# Side-chain replacements in a minibinder against a Pseudomonas Bro-N protein

The target was a Bro-N domain-containing protein from Pseudomonas.

Target sequence: MSTPHLLHFAGRPLRVYQFFDGQLWFDCRDVARLLDYPDPLEAVRRHCKRDGVHQGLGERPTLLIDLPNTLRLLIGSTSERAGPFEDWLRRDCLKLFLGRLMPPSEGQLLLDGQPLSRLCWRDQYWVKLADVAEAIGPRLRLNRGY

Starting binder sequence: SIKDLEPVNINGVSFLIDPNWELIYVLVDKKVIDSGDDKLIREHLLEVLKRVVSAFQKYVKNPEVSKENKRHARATIKVVKQAIKEYYAQ

Co-folded model of the target and the binder:
Amino acid sequence: MSTPHLLHFAGRPLRVYQFFDGQLWFDCRDVARLLDYPDPLEAVRRHCKRDGVHQGLGERPTLLIDLPNTLRLLIGSTSERAGPFEDWLRRDCLKLFLGRLMPPSEGQLLLDGQPLSRLCWRDQYWVKLADVAEAIGPRLRLNRGY
Amino acid sequence: SIKDLEPVNINGVSFLIDPNWELIYVLVDKKVIDSGDDKLIREHLLEVLKRVVSAFQKYVKNPEVSKENKRHARATIKVVKQAIKEYYAQ
Repeated sequence: MSTPHLLHFAGRPLRVYQFFDGQLWFDCRDVARLLDYPDPLEAVRRHCKRDGVHQGLGERPTLLIDLPNTLRLLIGSTSERAGPFEDWLRRDCLKLFLGRLMPPSEGQLLLDGQPLSRLCWRDQYWVKLADVAEAIGPRLRLNRGY
Repeated sequence: SIKDLEPVNINGVSFLIDPNWELIYVLVDKKVIDSGDDKLIREHLLEVLKRVVSAFQKYVKNPEVSKENKRHARATIKVVKQAIKEYYAQ
């Protein structure tokens, strides 16, 4: 599974993240660069609402902005790319994610007859790291008040 | 909660992590899990834990990563390393 989705508009990269609720989040540095904002953090501070801002956790950590905040940067921009970028968002970008709004499903995996919870999301399996650690090295959990 | 999980790749390992690092999910091999072979599953999960340690060790050295997220990653490394140690002590 590839996350983020690396898209391009007019030859310029745009990293898009789809969270579990299906909501899209955009790399603020990529958006700011596309829209000719010289300082991405100042642009976010000036134009974006806090509810639509998230500190990204990846290898290239950055602030992530939701679609409403991306549109706020569009509206605030004097870039000639703003209009074409908005059109591209509506026609091409968002369409890539319309069929991918399936929620995660819960299930179990069995190890030595013991069930562990696992999520199935986008046809991949995800297991809670704490549960894997407990299954592999159980003595560690005796100090958690069990 | 689950809806707040950010899908992220950290140094080759795929995670789902909430902003406060209270929930951390890691990608596992669907074919291995579906095999139902306890030996293969256990070996795979151990390898996943080792990869998680390596991934977060590189993450904490990245100067672009916030102090708060480095703190969370270091705490996670400690827990996972102990589980690996317990496995080999059995």

All structures and binding effects described here were computed, not measured.

Trial 1. L5I/S14G/A83L was predicted to bind about as well as the starting design, which remained the baseline. In the binder's opening loop, Ile5 grazed target Phe19 and Phe20, as leucine had. Gly14, in strand 2, gave up most of serine's contact with target Trp126, while Leu83, in helix 3, rested against target Ala133 just as the smaller alanine had.

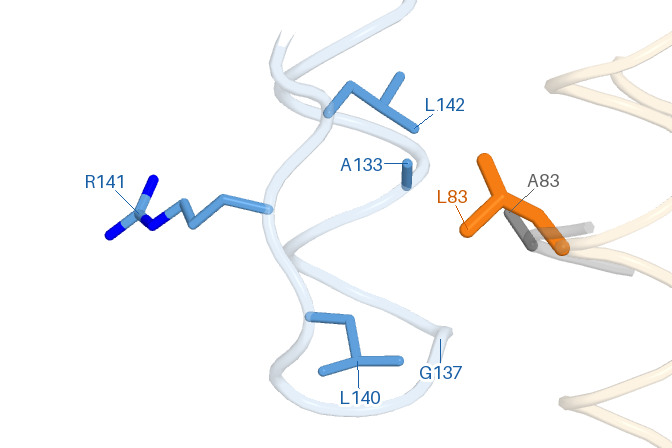
A83L is shown with the old side chain in gray, the new one in orange, and target residues, including Ala133, Gly137 and Leu140, in blue. Each close-up shows one of several predicted models, with close polar atoms joined by dashes; the text goes by what most predictions agree on, which may be fewer bonds.

Trial 2. I2K/D4Y/E6Q was expected to help and became the baseline. In the opening loop, Lys2 kept isoleucine's contact with target Phe20, reached target Leu119 and formed a salt bridge with target Glu106. Lysine can do both jobs because its charge sits at the end of a hydrocarbon stem. Tyr4 met target His54, where aspartate had lacked a steady partner. In strand 1, Gln6 retained a hydrogen bond to the backbone of target Leu57 and added one to that of Gln55. Binder Leu5 also gained a backbone hydrogen bond with target Phe20. No single replacement could be credited.

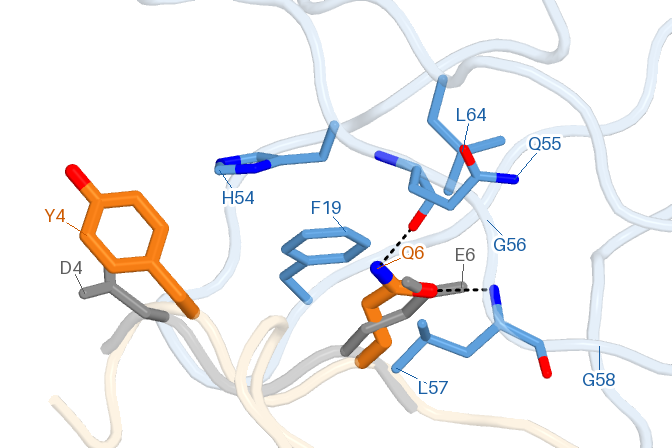
E6Q and D4Y are shown with target Phe19, His54, Gln55 and Leu57.

Trial 3. K2L/I17P/L46Q/A83I was predicted to bind worse and was discarded. Leu2 stayed against target Phe20 and Leu119 but could not form the salt bridge to Glu106. Pro17 kept isoleucine's contact with target Leu57, although proline often distorts a strand. Gln46 brought a polar side chain from helix 2 against target Ile136, and Ile83 still met target Ala133. The lost charge pair, a strained strand 2 or a poorer helical fit could each have contributed.

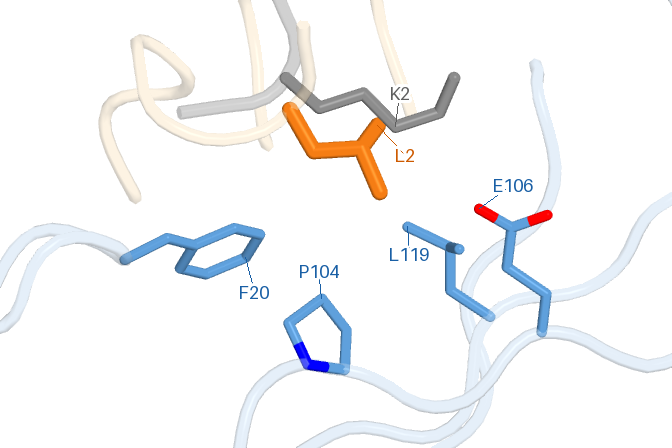
K2L is shown with target Phe20, Pro104, Glu106 and Leu119.

Trial 4. P7A/L16M/N62Y left predicted binding about the same, so the baseline stood. In strand 1, Ala7 exchanged proline's contacts with target Thr3, Phe19 and Trp121 for a backbone hydrogen bond with target Met1. Met16, in strand 2, kept leucine's hold on target Trp121 and Trp126 and added Phe20. Loop residue Tyr62 leaned on target Glu59 instead of hydrogen bonding to its backbone. Gains and losses may have cancelled.

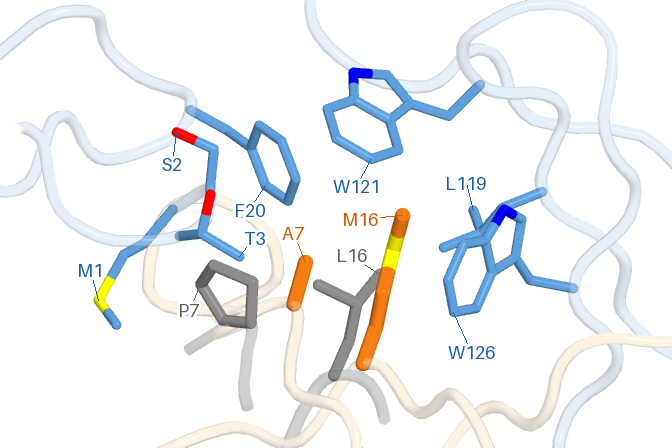
L16M and P7A are shown with target Met1, Phe20, Trp121 and Trp126.

Trial 5. N9V/Y25F/K67E/V79I was expected neither to help nor to hurt and was not kept. In strand 3, Phe25 lost tyrosine's hydrogen bond to target Ser117 but preserved the ring's contacts with target Ser117, Leu119, Trp126, Val127 and Lys128, suggesting that the hydroxyl was dispensable. Binder position 9 in strand 1 and positions 67 and 79 in helix 3 had little or no target contact before or after.

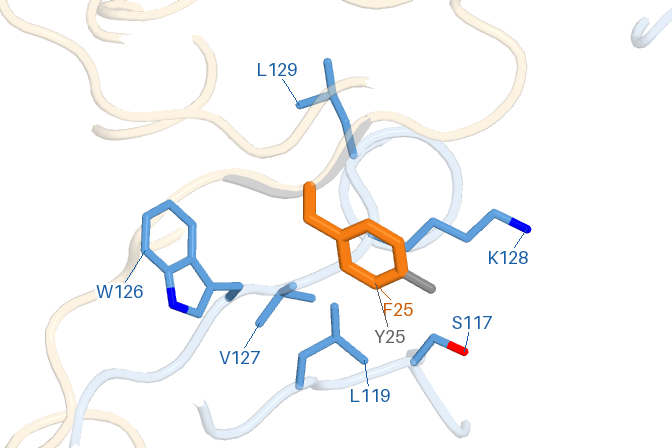
Y25F is shown with target Ser117, Leu119, Trp126 and Lys128.

Trial 6. K3H/I24W/A83Y was expected to hurt, and the baseline was retained. In the opening loop, His3 lost lysine's contact with the acidic target Asp21, and neighbouring Lys2 no longer lay closely against target Glu106 and Leu119. Trp24, in strand 3, kept both the backbone hydrogen bond and the side-chain contact with target Leu129, while Tyr83 remained on target Ala133. Neither large ring found a new partner, so crowding and a loosened loop were both plausible causes.

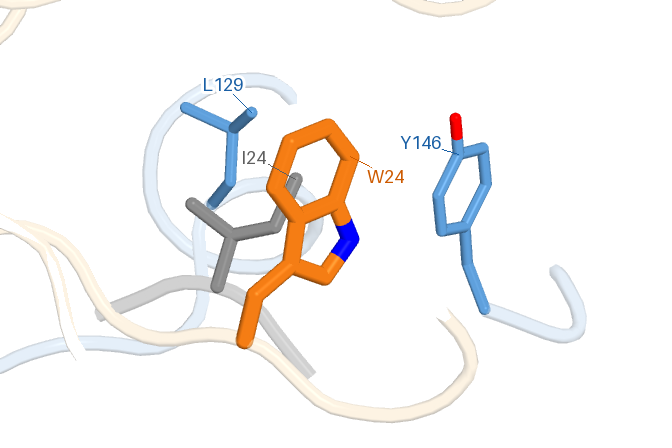
I24W is shown with target Leu129 and Tyr146.

Trial 7. With I24M/L46F/A83M/Y87L, predicted binding hardly moved, and nothing was carried forward. Met24 engaged target Leu129 as isoleucine had, and Phe46 made fuller contact with target Ile136 than leucine had. In helix 3, Met83 reached target Ala130 as well as Ala133, and Leu87 took tyrosine's place on target Ile136. Binder Leu45 lost touch with target Val132. This nonpolar target helix seemed to accept different hydrophobic partners without rewarding extra bulk.

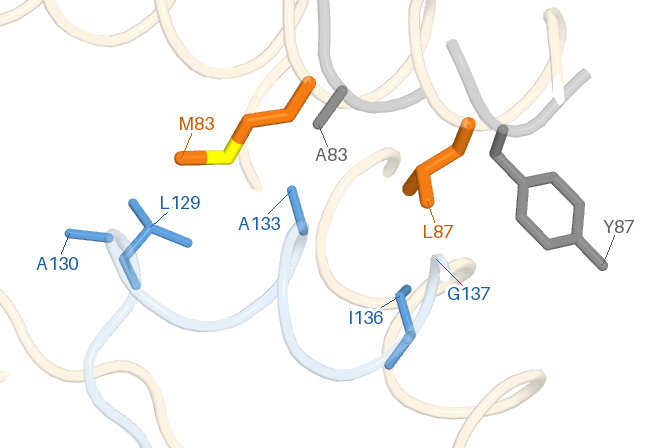
Y87L and A83M are shown with target Ala130, Ala133 and Ile136.

Trial 8. I24V alone made no appreciable difference to predicted binding and was not adopted. Valine, also branched but one carbon smaller, still touched target Leu129 and kept the backbone hydrogen bond to it. Such pairing belongs to the main chain, which probably explained why strand 3 tolerated the trim.

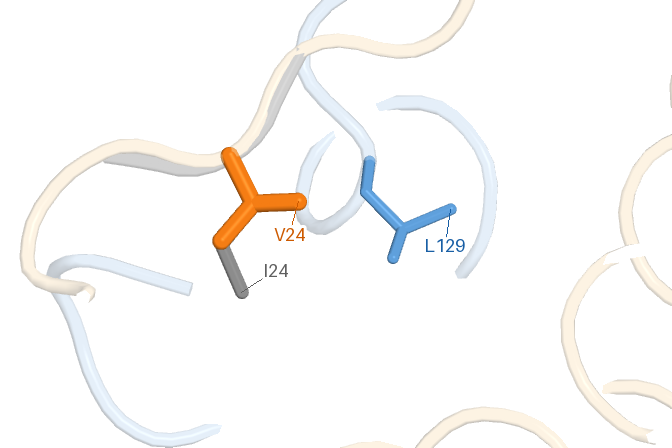
I24V is shown with target Leu129.

Trial 9. P7E/N9E/N11G was predicted to bind much like the baseline, which stayed in place. Glu7 gave up proline's contacts with target Thr3 and Phe19 but kept Trp121, reached Trp126, and formed a salt bridge with target Arg122 and a backbone hydrogen bond with Ser2. Glu9 remained at the fringe of target Glu59, and loop residue Gly11 preserved its backbone hydrogen bond to that residue. Backbone pairing with target Phe20 shifted from binder Leu5 to Lys3, so the new charge pair came as part of an apparently even exchange.

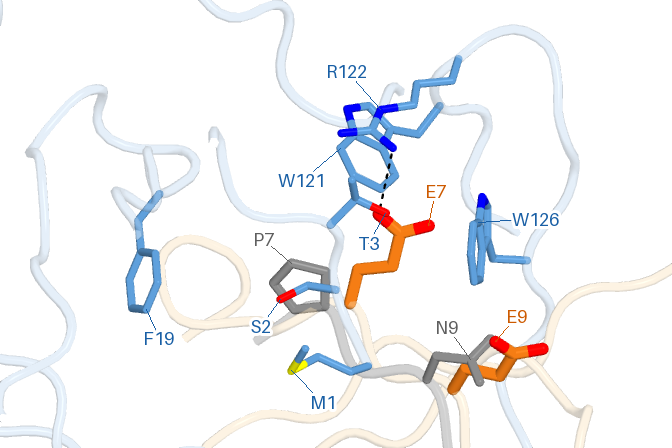
P7E and N9E are shown with target Ser2, Trp121, Arg122 and Trp126.

Trial 10. Y4G was expected to have little effect, and the baseline kept tyrosine. Glycine removed this loop position's contact with target His54 and supplied nothing in return. The ring therefore appeared unnecessary, which pointed indirectly to binder Lys2, Gln6 or both as the source of the gain in trial 2.

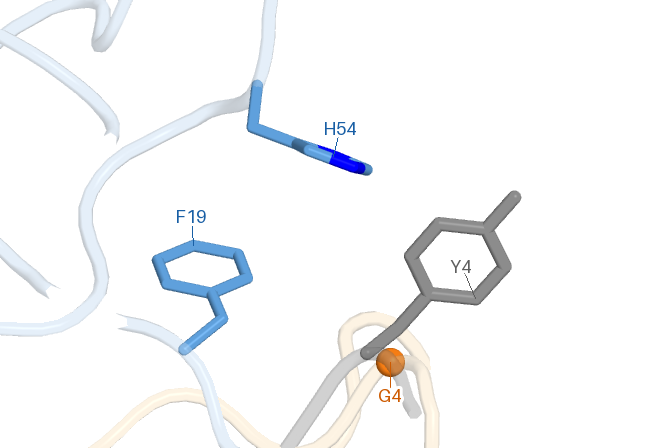
Y4G is shown with target Phe19 and His54.

Trial 11. R42D/N69V/E86A came out level with the baseline in predicted binding and was set aside. In helix 2, Asp42 still touched target Leu111 but lost arginine's hydrogen bond to the backbone of Ala135 and placed a negative charge near target Asp112. In helix 3, position 69 stayed peripheral, while Ala86 kept target Gly137 and traded Arg139 for Pro138. Any repulsion from Asp112 was apparently small or offset.

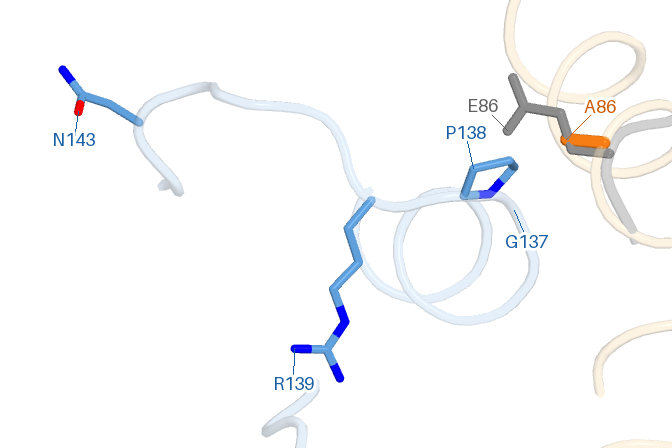
E86A is shown with target Gly137, Pro138 and Arg139.

Trial 12. R42K was predicted to be neutral, so arginine stayed. Lys42 kept the contact with target Leu111, added Ile136 and formed a salt bridge with target Asp112, while giving up the hydrogen bond to target Ala135. Together with trial 11, this suggested that charge at this helix 2 position mattered little, perhaps because water screened it.

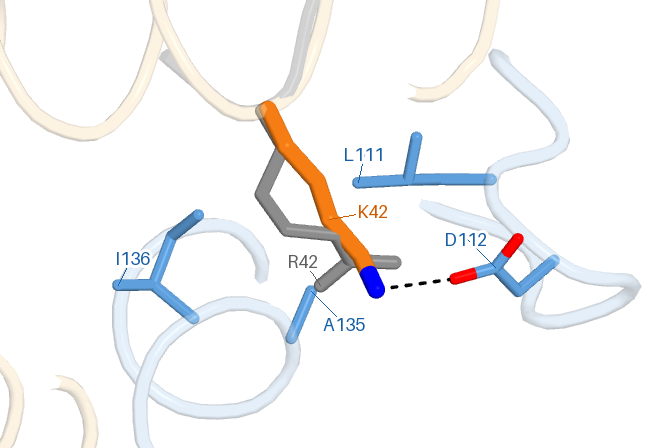
R42K is shown with target Leu111, Asp112, Ala135 and Ile136.

Trial 13. W21L brought no clear change in predicted binding and was not retained. The loop tryptophan had only brushed target Leu57, whereas leucine settled against it. Binder Lys3 also gained a backbone hydrogen bond with target Asp21. Two leucines are chemically well matched, but the closer contact gave no evident advantage.

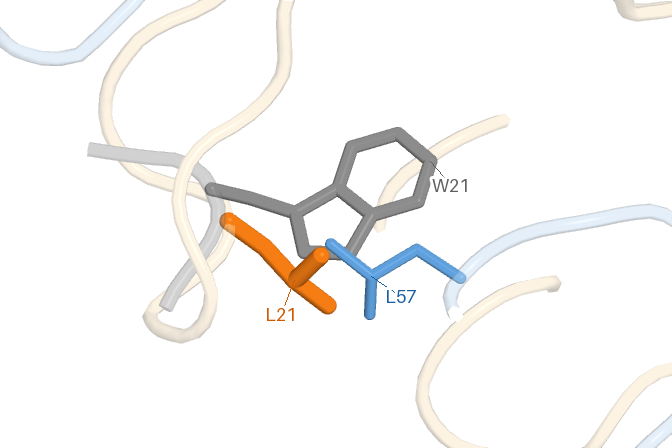
W21L is shown with target Leu57.

Trial 14. Y25D was predicted to bind about equally well, leaving the baseline unchanged. Asp25 kept contact with target Val127 and Lys128 but lost Ser117, Leu119 and Trp126, and binder Lys2 lost its close fit against target Glu106 and Leu119. The contacts did not explain this tolerance. Backbone pairing on either side of position 25 may have held strand 3 in place.

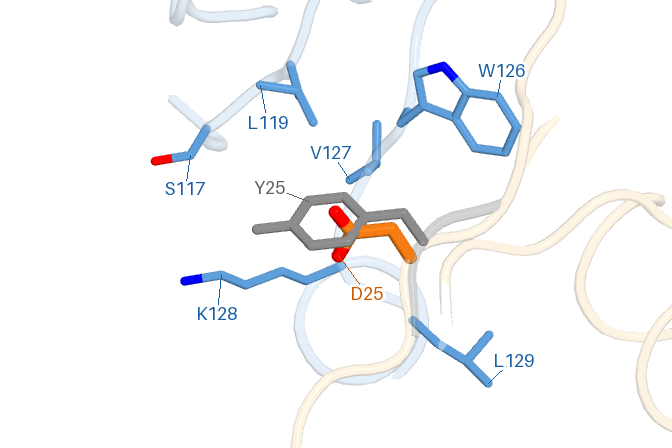
Y25D is shown with target Ser117, Leu119, Trp126, Val127 and Lys128.

Trial 15. D18S was predicted to bind better and became the baseline. Both aspartate and serine at this loop position made only glancing contact with target Leu57. Binder Gln6 gained a contact with target Leu64, but that had also appeared in the unfavorable trial 6. The replacement was made alone and so earned the credit, although the contacts gave no clear reason. Removing a charge may have helped the loop settle.

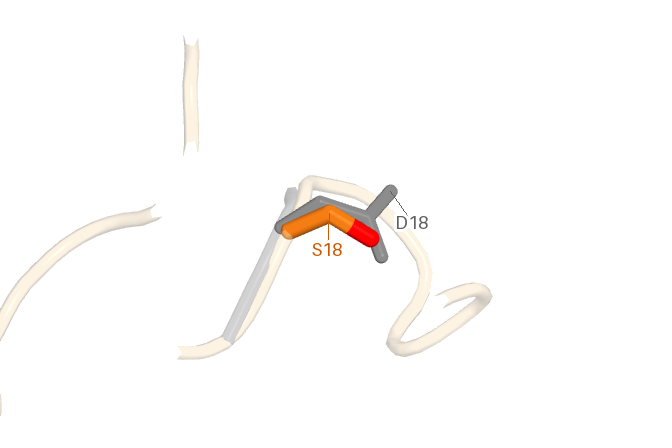
D18S is shown with no target residue close enough to be drawn.

Trial 16. F15L/Y25F/L45A/S54P was expected to help, and all four replacements entered the baseline. Leu15, in strand 2, was as marginal to target Trp126 as phenylalanine had been. Phe25 again kept the ring contacts without the hydrogen bond to target Ser117. In helix 2, Ala45 retained target Ile136 but lost Val132, and position 54 had no steady target partner before or after. Binder Val26 gained contact with target Leu129. Since Y25F had been part of a neutral set in trial 5, an adjustment within the binder's fold was plausible, but its source was not isolated.

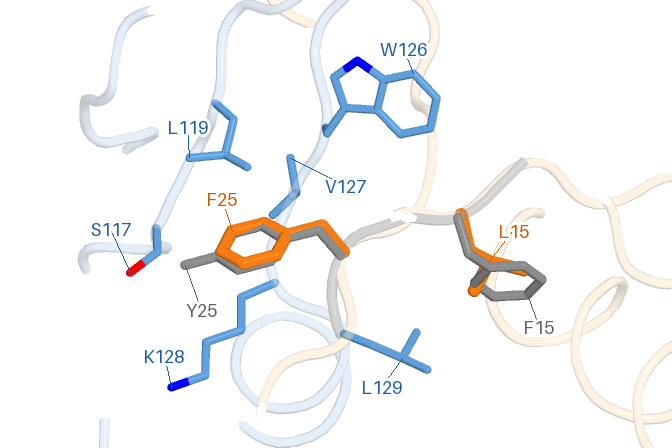
Y25F and F15L are shown with target Ser117, Leu119, Trp126 and Leu129.

Trial 17. L23G/F25E/N62Q/Q82E was predicted to bind far worse and was rejected. Glu25 lost the ring's contacts with target Ser117 and Trp126, though it hydrogen bonded to the backbone of Lys128. In the loops, Gly23 lost a faint contact with target Lys128, and Gln62 lost the hydrogen bond to target Glu59. Glu82, in helix 3, let go of target Leu140, and binder Tyr4 and Leu5 also shed contacts. Because aspartate had been tolerated at position 25, an acid there could not simply be blamed. Several losses, perhaps with added flexibility from glycine, may have acted together.

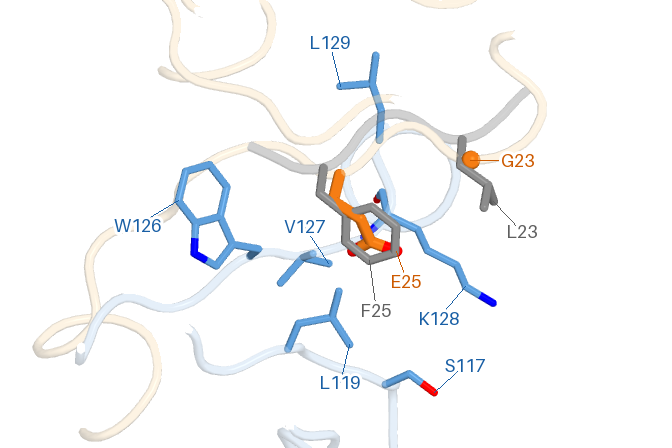
F25E and L23G are shown with target Ser117, Leu119, Trp126 and Lys128.

The best design was the baseline from trial 16. It carried I2K/D4Y/E6Q/F15L/D18S/Y25F/L45A/S54P and was predicted to bind far better than the starting design, with a confidently modelled interface.

Final binder sequence: SKKYLQPVNINGVSLLISPNWELIFVLVDKKVIDSGDDKLIREHALEVLKRVVPAFQKYVKNPEVSKENKRHARATIKVVKQAIKEYYAQ

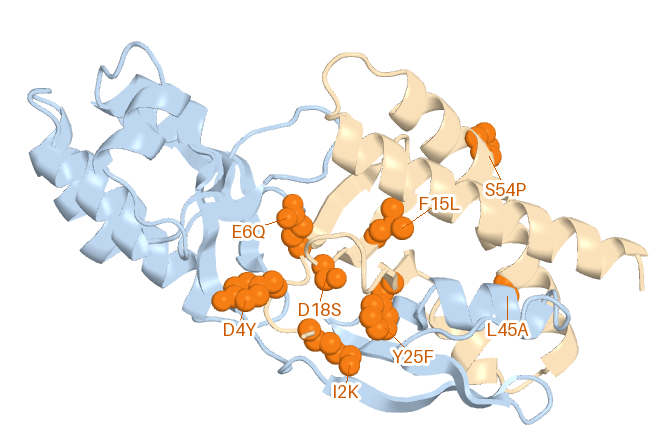
The final complex is shown with the target in pale blue, the binder in pale orange and the side chains that differ from the start as orange spheres.

The predictions favored a binder whose strand 3 and following loop paired, through the backbones of residues 24, 26 and 28, with target Leu129, Val127 and Tyr125. Medium-sized hydrophobic side chains suited binder position 24. An aromatic ring at 25 covered target Leu119 and Trp126, though neither the ring nor its hydroxyl proved essential. Nonpolar contacts surrounded this pairing: binder Leu16 met target Trp121 and Trp126, binder Ile33 and Ile41 met target Leu109, and binder Ala45, Leu49, Ala83 and Tyr87 lined the target helix bearing Ala133 and Ile136.

Near the binder's amino terminus, the predictions favored lysine at 2, facing target Glu106, together with glutamine at 6, bonding to the target backbone at Gln55 and Leu57. They also favored serine over aspartate at 18, and Leu15, Phe25, Ala45 and Pro54 as a set, so residues with little target contact deserved attention too. Binder positions 4 and 42 were permissive. The changes to avoid, each disfavored only in combination with others, were removing Lys2 or Lys3, placing proline at 17 or glutamine at 46, introducing large rings at 24 and 83 or isoleucine at 83, and stripping contacts from positions 23, 25, 62 and 82 at once.